The surface this nanobody covers on its target, a cupin domain-containing protein from Hymenobacter, runs from the N-terminal tail along the first strand and onto neighbouring strands and a helix. The structures and binding effects described here may be plausible, but all are computed and none is measured.

Target sequence: MDATFLVKVSEKDTEGRCVIFDTLRPEKVGPALHKHDNCDEWFQVLEGEFKFQAGEEIMRLKVGDTLLVPRGTAHAFVKTSEGAGRLIVMHQPAARMEEYFRTASKLKDQSVEGRRALAASYGTQFVGPALKPD

Starting binder: EVQLQASGGGLVQAGGSLRLSCAASRSDIIFAGMGWYRQAPGKQRELVASISWNGNTKYPDSVKGRFAISRDNAENTVYLQMNSLKPEDTAVYYCNTRLSSREDFWGQGTQVTVSS

Structure prediction before any mutation:
């Protein structure tokens, strides 16, 4: 199966102060390198192991490890372990990221250009390639 | 806790068509991949079609060219169009999504019976 993305704490519940997602990552793929102009992003590994990039730093996170990516910092991640991986992800402030992900999931134009235009309208800029798992 | 509503099963003559649908009805799901499986009496459950959240599809050879999975992102619904049905397609059909590495979520099965 493909990746799963669930809301654990809605931006509506917090009046925009944060949003928390739970994402199942069954494959060794991840997003292209990107940055958020308008929110910090926090991660915790719940299952599996992941390679992260934050700025120029490459790091490997295991179950229980956390990472804060301040706004404006380019980042990406990819699962490196066998089997499904799982992350908790928080954005602070929420910066309409829940709305962004819901809109992106329903976008008829799934081209790179369409996805990037939508992301830009929500403050997300893609700035480099996806990480390889090694 | 995921409510998957599968529908569209029934009795059809060989060569006929049926369209199955499966809707997820839980507001915390932003996206997930979905699949259709089938199980005939005495056989193992087998994948019939899958579709990723971004629309990529996969089919086993036994149904390729006859079955088509699609999704309507606005309705959060996945469809299985089954054409040129054969008696060997008779089975209970299940839709599925995986929300946990330890649990798949399955809809209730819908019976498809193809008479000769």
């Amino acid at each position: 199966m493909d990746a799963t993305f669930l809301v654990k704490v809605s931006e509506k519940d917090t009046e925009g102060r944060c949003v928390i997602f739970d994402t199942l990552r069954p494959e060794k793929v991840g997003p292209a390198l990107h940055k958020h102009d308008n929110c910090d992003e926090w991660f915790q590994v719940l299952e599996g192991e992941f390679k992260f990039q934050a700025g120029e730093e490459i790091m490997r996170l295991k179950v229980g490890d956390t990472l804060l990516v301040p706004r404006g910092t380019a980042h990406a991640f990819v699962k490196t372990s066998e089997g499904a991986g799982r992350l908790i992800v928080m954005h602070q402030p929420a910066a309409r990221m829940e709305e962004y992900f819901r809109t992106a999931s329903k976008l008829k134009d799934q081209s790179v250009e369409g996805r990037r235009a939508l992301a830009a309208s929500y403050g997300t800029q893609f700035v480099g390639p996806a990480l390889k798992p090694d | 806790e995921v409510q998957l509503q599968a529908s569209g099963g029934g009795l059809v003559q060989a060569g006929g068509s049926l369209r199955l649908s499966c809707a997820a009805s839980r507001s915390d799901i932003i996206f997930a991949g979905m699949g259709w499986y089938r199980q005939a009496p005495g056989k193992q459950r087998e994948l019939v079609a899958s579709i990723s959240w971004n629309g990529n599809t996969k089919y086993p050879d036994s149904v390729k060219g006859r079955f088509a999975i699609s999704r309507d992102n606005a309705e959060n619904t996945v469809y299985l169009q089954m054409n040129s049905l054969k008696p060997e397609d008779t089975a209970v059909y299940y839709c599925n999504t995986r929300l946990s590495s330890r649990e798949d979520f399955w809809g209730q099965g819908t019976q498809v019976t193809v008479s000769s």

Numbering is sequential along each chain and follows no antibody scheme. At the start, the binder's CDR1 pairs backbone to backbone with target strand residues F5 and V7, CDR2 meets target D2 and S105, and CDR3 reaches target L24 and E47. Each step edits the best design so far, the incumbent.

Does R26M+I30V, in CDR1, improve binding? Binder R26 only grazes target L6, while I30 pairs with the backbone of target F5 and nestles among F5, V7, F21, F101 and R102. No, predicted binding is worse, and the starting design stays. The variant has no reliable pose. Valine may underfill the space between strand and helix, but the edits cannot be judged separately.

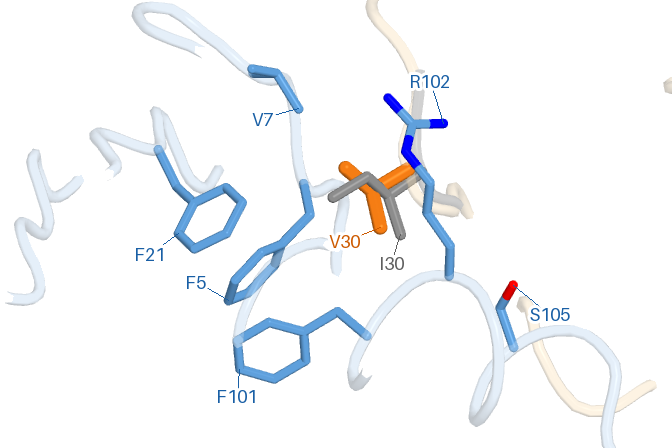
I30V is shown with target F5, V7, F21, F101 and R102, with the old side chain gray, the new one orange and the target's residues blue. Here and below, any dashes link polar atoms that lie close in one sampled model; the discussion ignores those that don't recur across predictions.

What happens to binding with F31N+W53F+L99F? In CDR1, F31 lies against target A3, T4, F5 and S105; in CDR2, W53 meets target D2 and S105; in CDR3, L99 rests on target L6. Binding is predicted to go down, so the edits are dropped. With no dependable placement of the binder, there are no contacts to explain why.

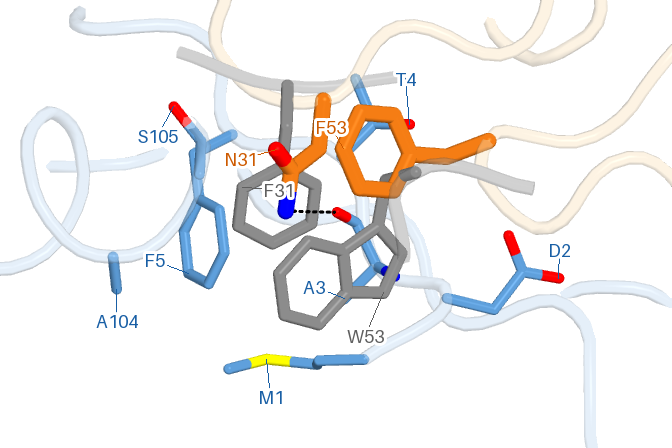
F31N and W53F appear beside target M1 through F5 and S105.

Is it true, as a colleague might think, that W53F+L99N binds more poorly than the incumbent? These edits replace the tryptophan on target D2 and S105 and the leucine on target L6. No, it is predicted to bind more strongly, and it becomes the incumbent. The pose shifts: F53 lies against target M1 and S105, N99 still touches L6, and binder F31 gains contact with M1 and a backbone hydrogen bond to T4. The smaller ring may let the loops settle better, though either edit could be responsible.

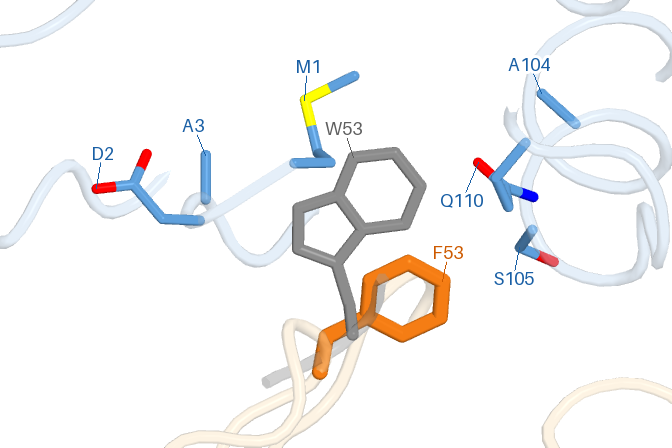
W53F is drawn with target M1, D2, A104 and S105.

How would you characterise the effect of F31N alone? The binder's ring now touches target M1, F5, F101, A104 and S105. Predicted binding is impaired, and the incumbent stands. N31 hydrogen-bonds to target S105 and the A3 backbone, but binder N54 and S100 lose their bonds to the target backbone. In this setting, the new polar contacts apparently do not repay those losses and the missing ring.

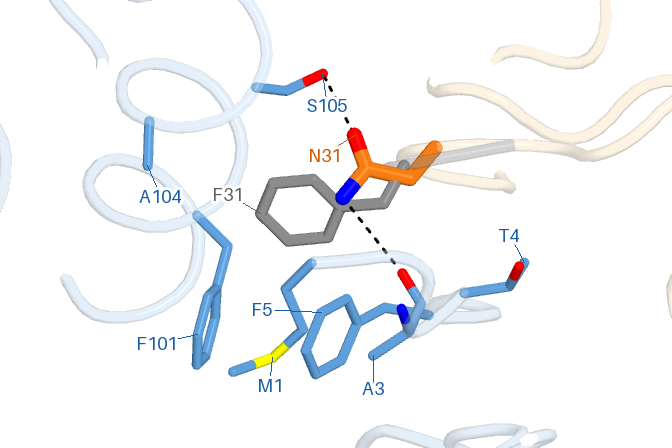
F31N is seen among target M1, A3, T4, F5, F101 and S105.

Does F53L improve binding? It removes the CDR2 ring that rests on target M1 and S105. No, modelled binding is far worse. L53 touches target S105 and Q110 in a shifted pose, and binder F31 loses its hold on target T4, F101 and A104. The flat ring at 53 may help seat CDR1 against the helix.

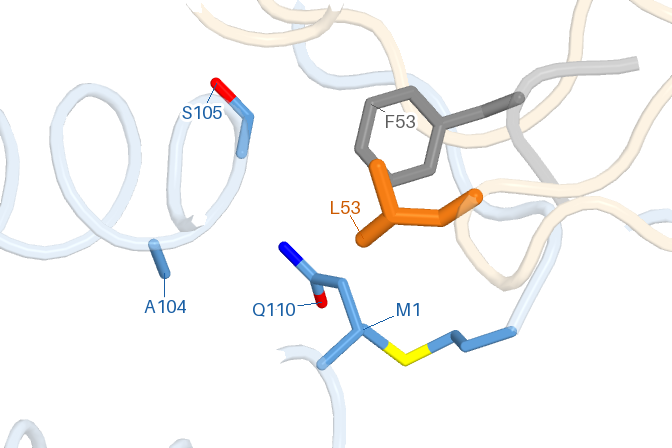
F53L is shown near target M1, A104, S105 and Q110.

What happens with F53I, which puts a different branched side chain beside target M1 and S105? Predicted binding falls steeply, so F53 stays. Isoleucine only brushes those residues, the pose moves, and binder F31 again loses target T4 and F101. Taken with the leucine result, this suggests that position 53 needs aromatic shape as well as hydrophobicity.

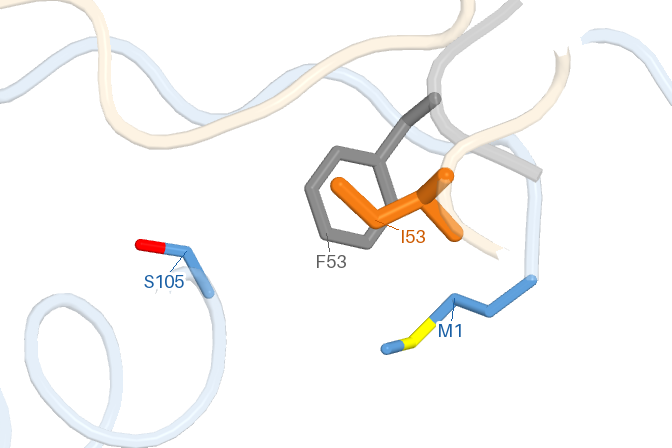
F53I appears with target M1 and S105.

Would a colleague be justified in expecting weaker binding from S100Q? In CDR3, S100 fits against target D22, T23 and L24 and hydrogen-bonds to both the backbone and the side chain of D22. Yes, computed binding is far weaker, and the edit is discarded. No trustworthy pose emerges. Glutamine is probably too long to reproduce the bonds of a hydroxyl held so close to the strand.

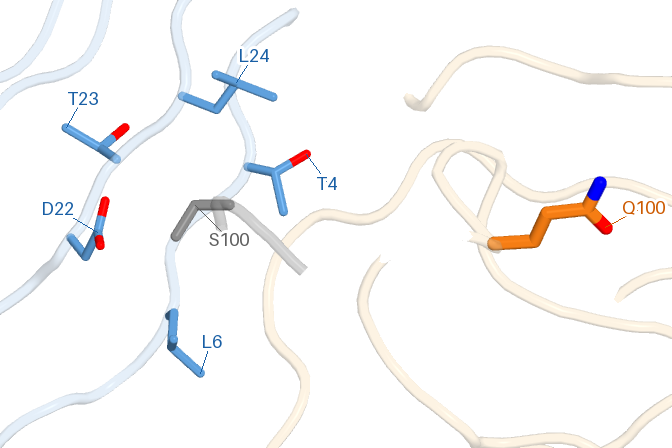
S100Q, laid onto the earlier design's pose, is shown with target D22, T23 and L24.

How would you describe the outcome of S52T, at a CDR2 serine with no steady target contact? Predicted binding improves, and the edit is carried forward. T52 makes only glancing contact with target D2, which hardly explains the gain. Its branched side chain may steady the loop.

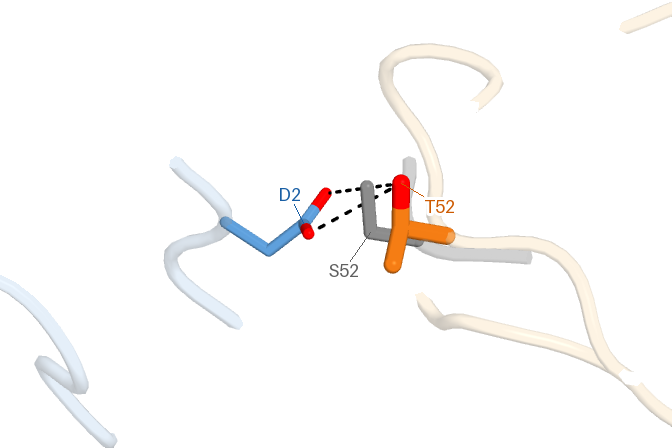
S52T is drawn beside target D2.

Does F31V+S100N+S101G improve binding? Binder F31 touches target F5, F101, A104 and S105, S100 holds target D22, and S101 in CDR3 hydrogen-bonds to target R86. No, the prediction is far worse, with no settled pose, and the incumbent remains. Losing the hydroxyl at 100 would fit the glutamine result, but each edit removes an interacting side chain.

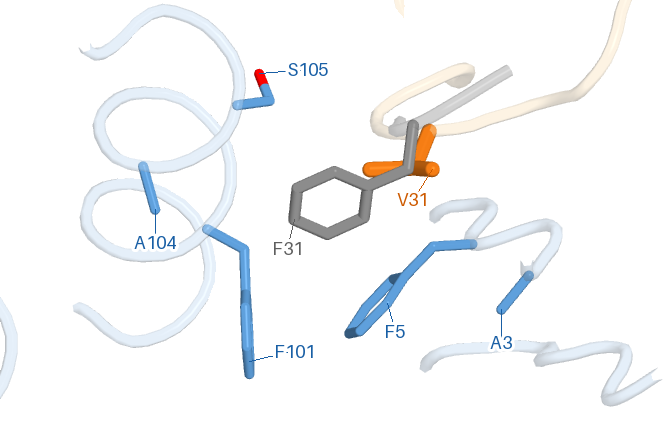
F31V is seen with target F5, F101, A104 and S105.

What becomes of binding with S27F+I30V+F31Y? In CDR1, the S27 backbone bonds to target R102, I30 sits among target V7, F101 and R102, and F31 spans target F5 and the helix. Binding is expected to drop sharply, and the edits are left behind. The binder cannot be placed reliably. Both variants containing I30V have fared poorly, though neither isolates it.

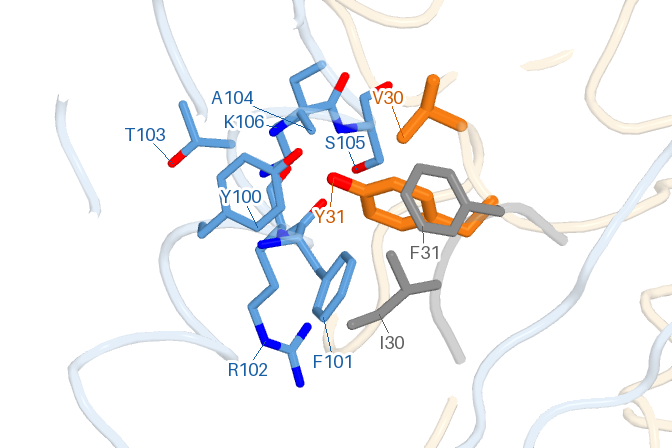
F31Y and I30V, laid onto the earlier design's pose, appear with target Y100 through K106.

Is a colleague correct to suspect that F31N+G33P+S101R binds more poorly? Binder F31 lies against target F5 and the helix, G33 in CDR1 has no steady contact, and S101 bonds to target R86. No, predicted binding is stronger, and this variant becomes the incumbent. N31 hydrogen-bonds to target S105 and the A3 backbone, and through its own backbone to T4. P33 skims target T4, while R101 rests on target L6 despite the nearby positive charges of K8 and R86. Since F31N alone lost ground, its value seems to depend on context. Proline may stiffen CDR1, arginine may add useful packing, or the earlier S52T may matter.

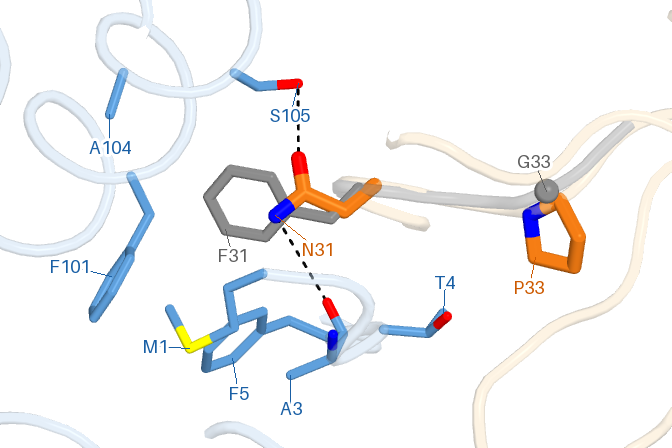
F31N and G33P are shown with target A3, T4, F5 and S105.

How would you characterise I30L? Binder I30 pairs with the backbone of target F5 and touches F5, V7, F101 and R102. Predicted binding is about unchanged, and the incumbent keeps its place. L30 retains the pairing and the packing except on V7, while binder N31 loses its bond to target S105 and N99 leaves L6. The site seems to tolerate another hydrophobic side chain of equal size.

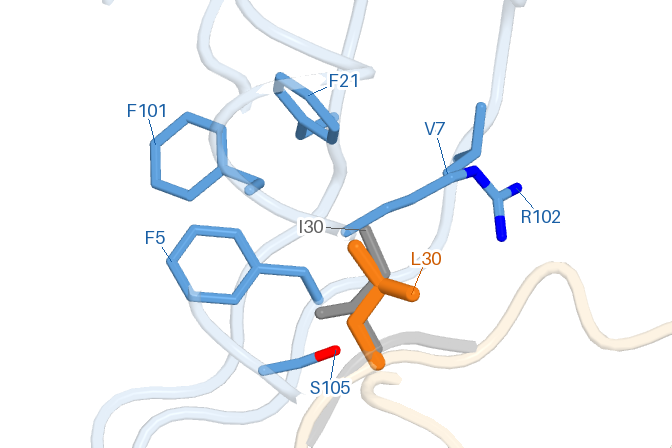
I30L is drawn among target F5, V7, F101 and R102.

Does N31L+T52R+R101Y improve binding? Binder N31 bonds to target A3, T4 and S105, T52 now rests against target D2, and R101 lies on target L6. No, modelled binding is far worse, and the edits are dropped. Yet the new contacts look attractive: L31 meets target M1, F5 and S105, R52 forms salt bridges with D2 and E27, and Y101 hydrogen-bonds to K8 and D22. They may be outweighed by the loss of N31's side-chain bonds and of binder N54's bonds to target M1 and D2.

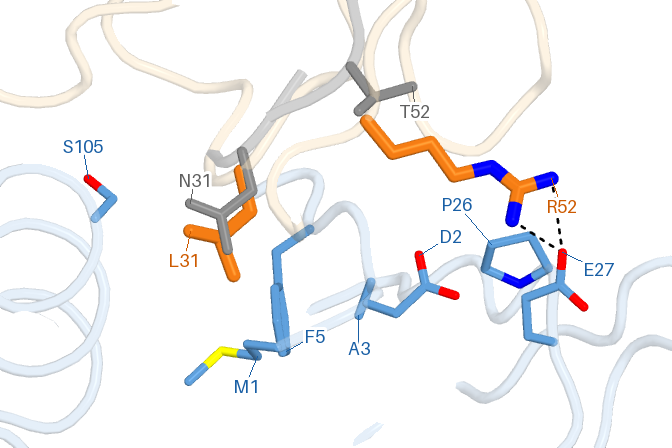
N31L and T52R appear with target M1, D2, F5, E27 and S105.

What happens with D28L+I29L+A32P, all in CDR1? D28 touches target L6 and pairs with the V7 backbone, I29 brushes target T4 through L6, and A32 grazes T4. Predicted binding goes far down, with no convincing pose, and the incumbent holds. Proline at 32 might distort the backbone that follows the target strand, but the cause is unresolved.

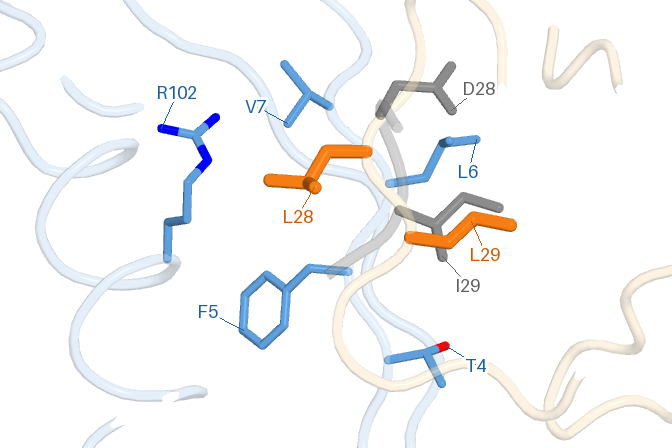
D28L and I29L are seen with target T4 through V7 and R102.

Would you agree with a colleague that S100E weakens binding? The binder's serine touches target T4, T23 and L24 and hydrogen-bonds to D22. The prediction sides with the colleague: binding is far weaker, and S100 stays. E100 touches target L6 and D22 without those hydrogen bonds, and binder I30 loses its packing on target F5, V7 and F101. Extra length and a negative charge beside D22 probably both contribute.

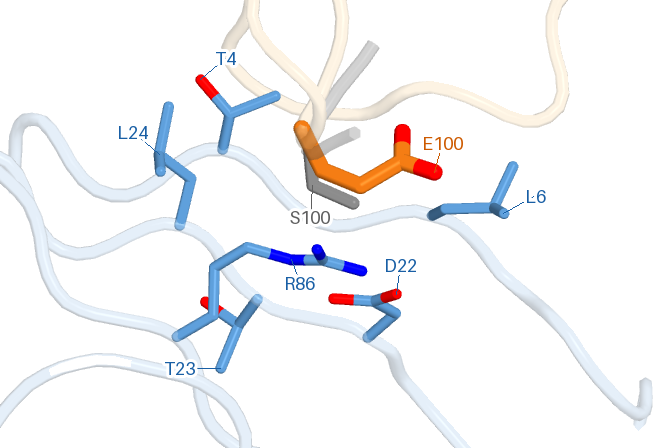
S100E is shown with target T4, L6, D22, T23 and L24.

The best design overall carries F31N+G33P+S52T+W53F+L99N+S101R. It is predicted to bind far better than the start, with a confidently modelled interface.

Final binder: EVQLQASGGGLVQAGGSLRLSCAASRSDIINAPMGWYRQAPGKQRELVASITFNGNTKYPDSVKGRFAISRDNAENTVYLQMNSLKPEDTAVYYCNTRNSRREDFWGQGTQVTVSS

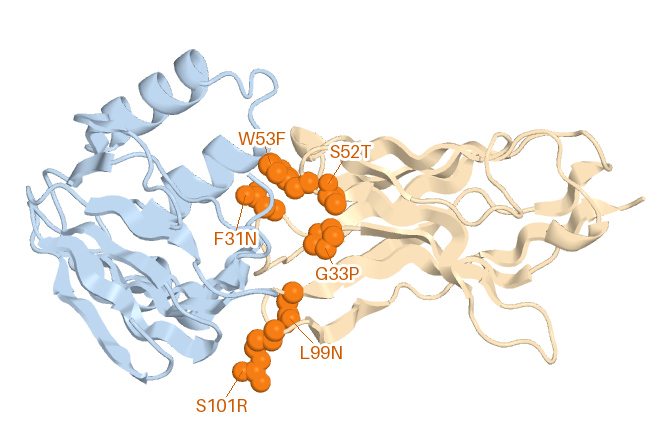
The whole final complex shows the target in pale blue and the binder in pale orange, with side chains that differ from the start as orange spheres.

For this target, the predictions favor a CDR1 whose backbone at 28 and 30 pairs with target V7 and F5, with isoleucine or leucine at 30 between strand and helix. In CDR2 they favor threonine at 52 and phenylalanine at 53, against target D2 and S105 respectively, with binder N54 holding the target's N-terminal tail. In CDR3 they favor a small hydroxyl at 100 to bond with target D22, while the binder's R102 forms a salt bridge with target E47. Binder N31, P33 and R101 are supported only as a set, and N99 only alongside F53. The predictions argue against leucine or isoleucine at 53, long or acidic side chains at 100, and giving up the ring at 31 without supporting changes.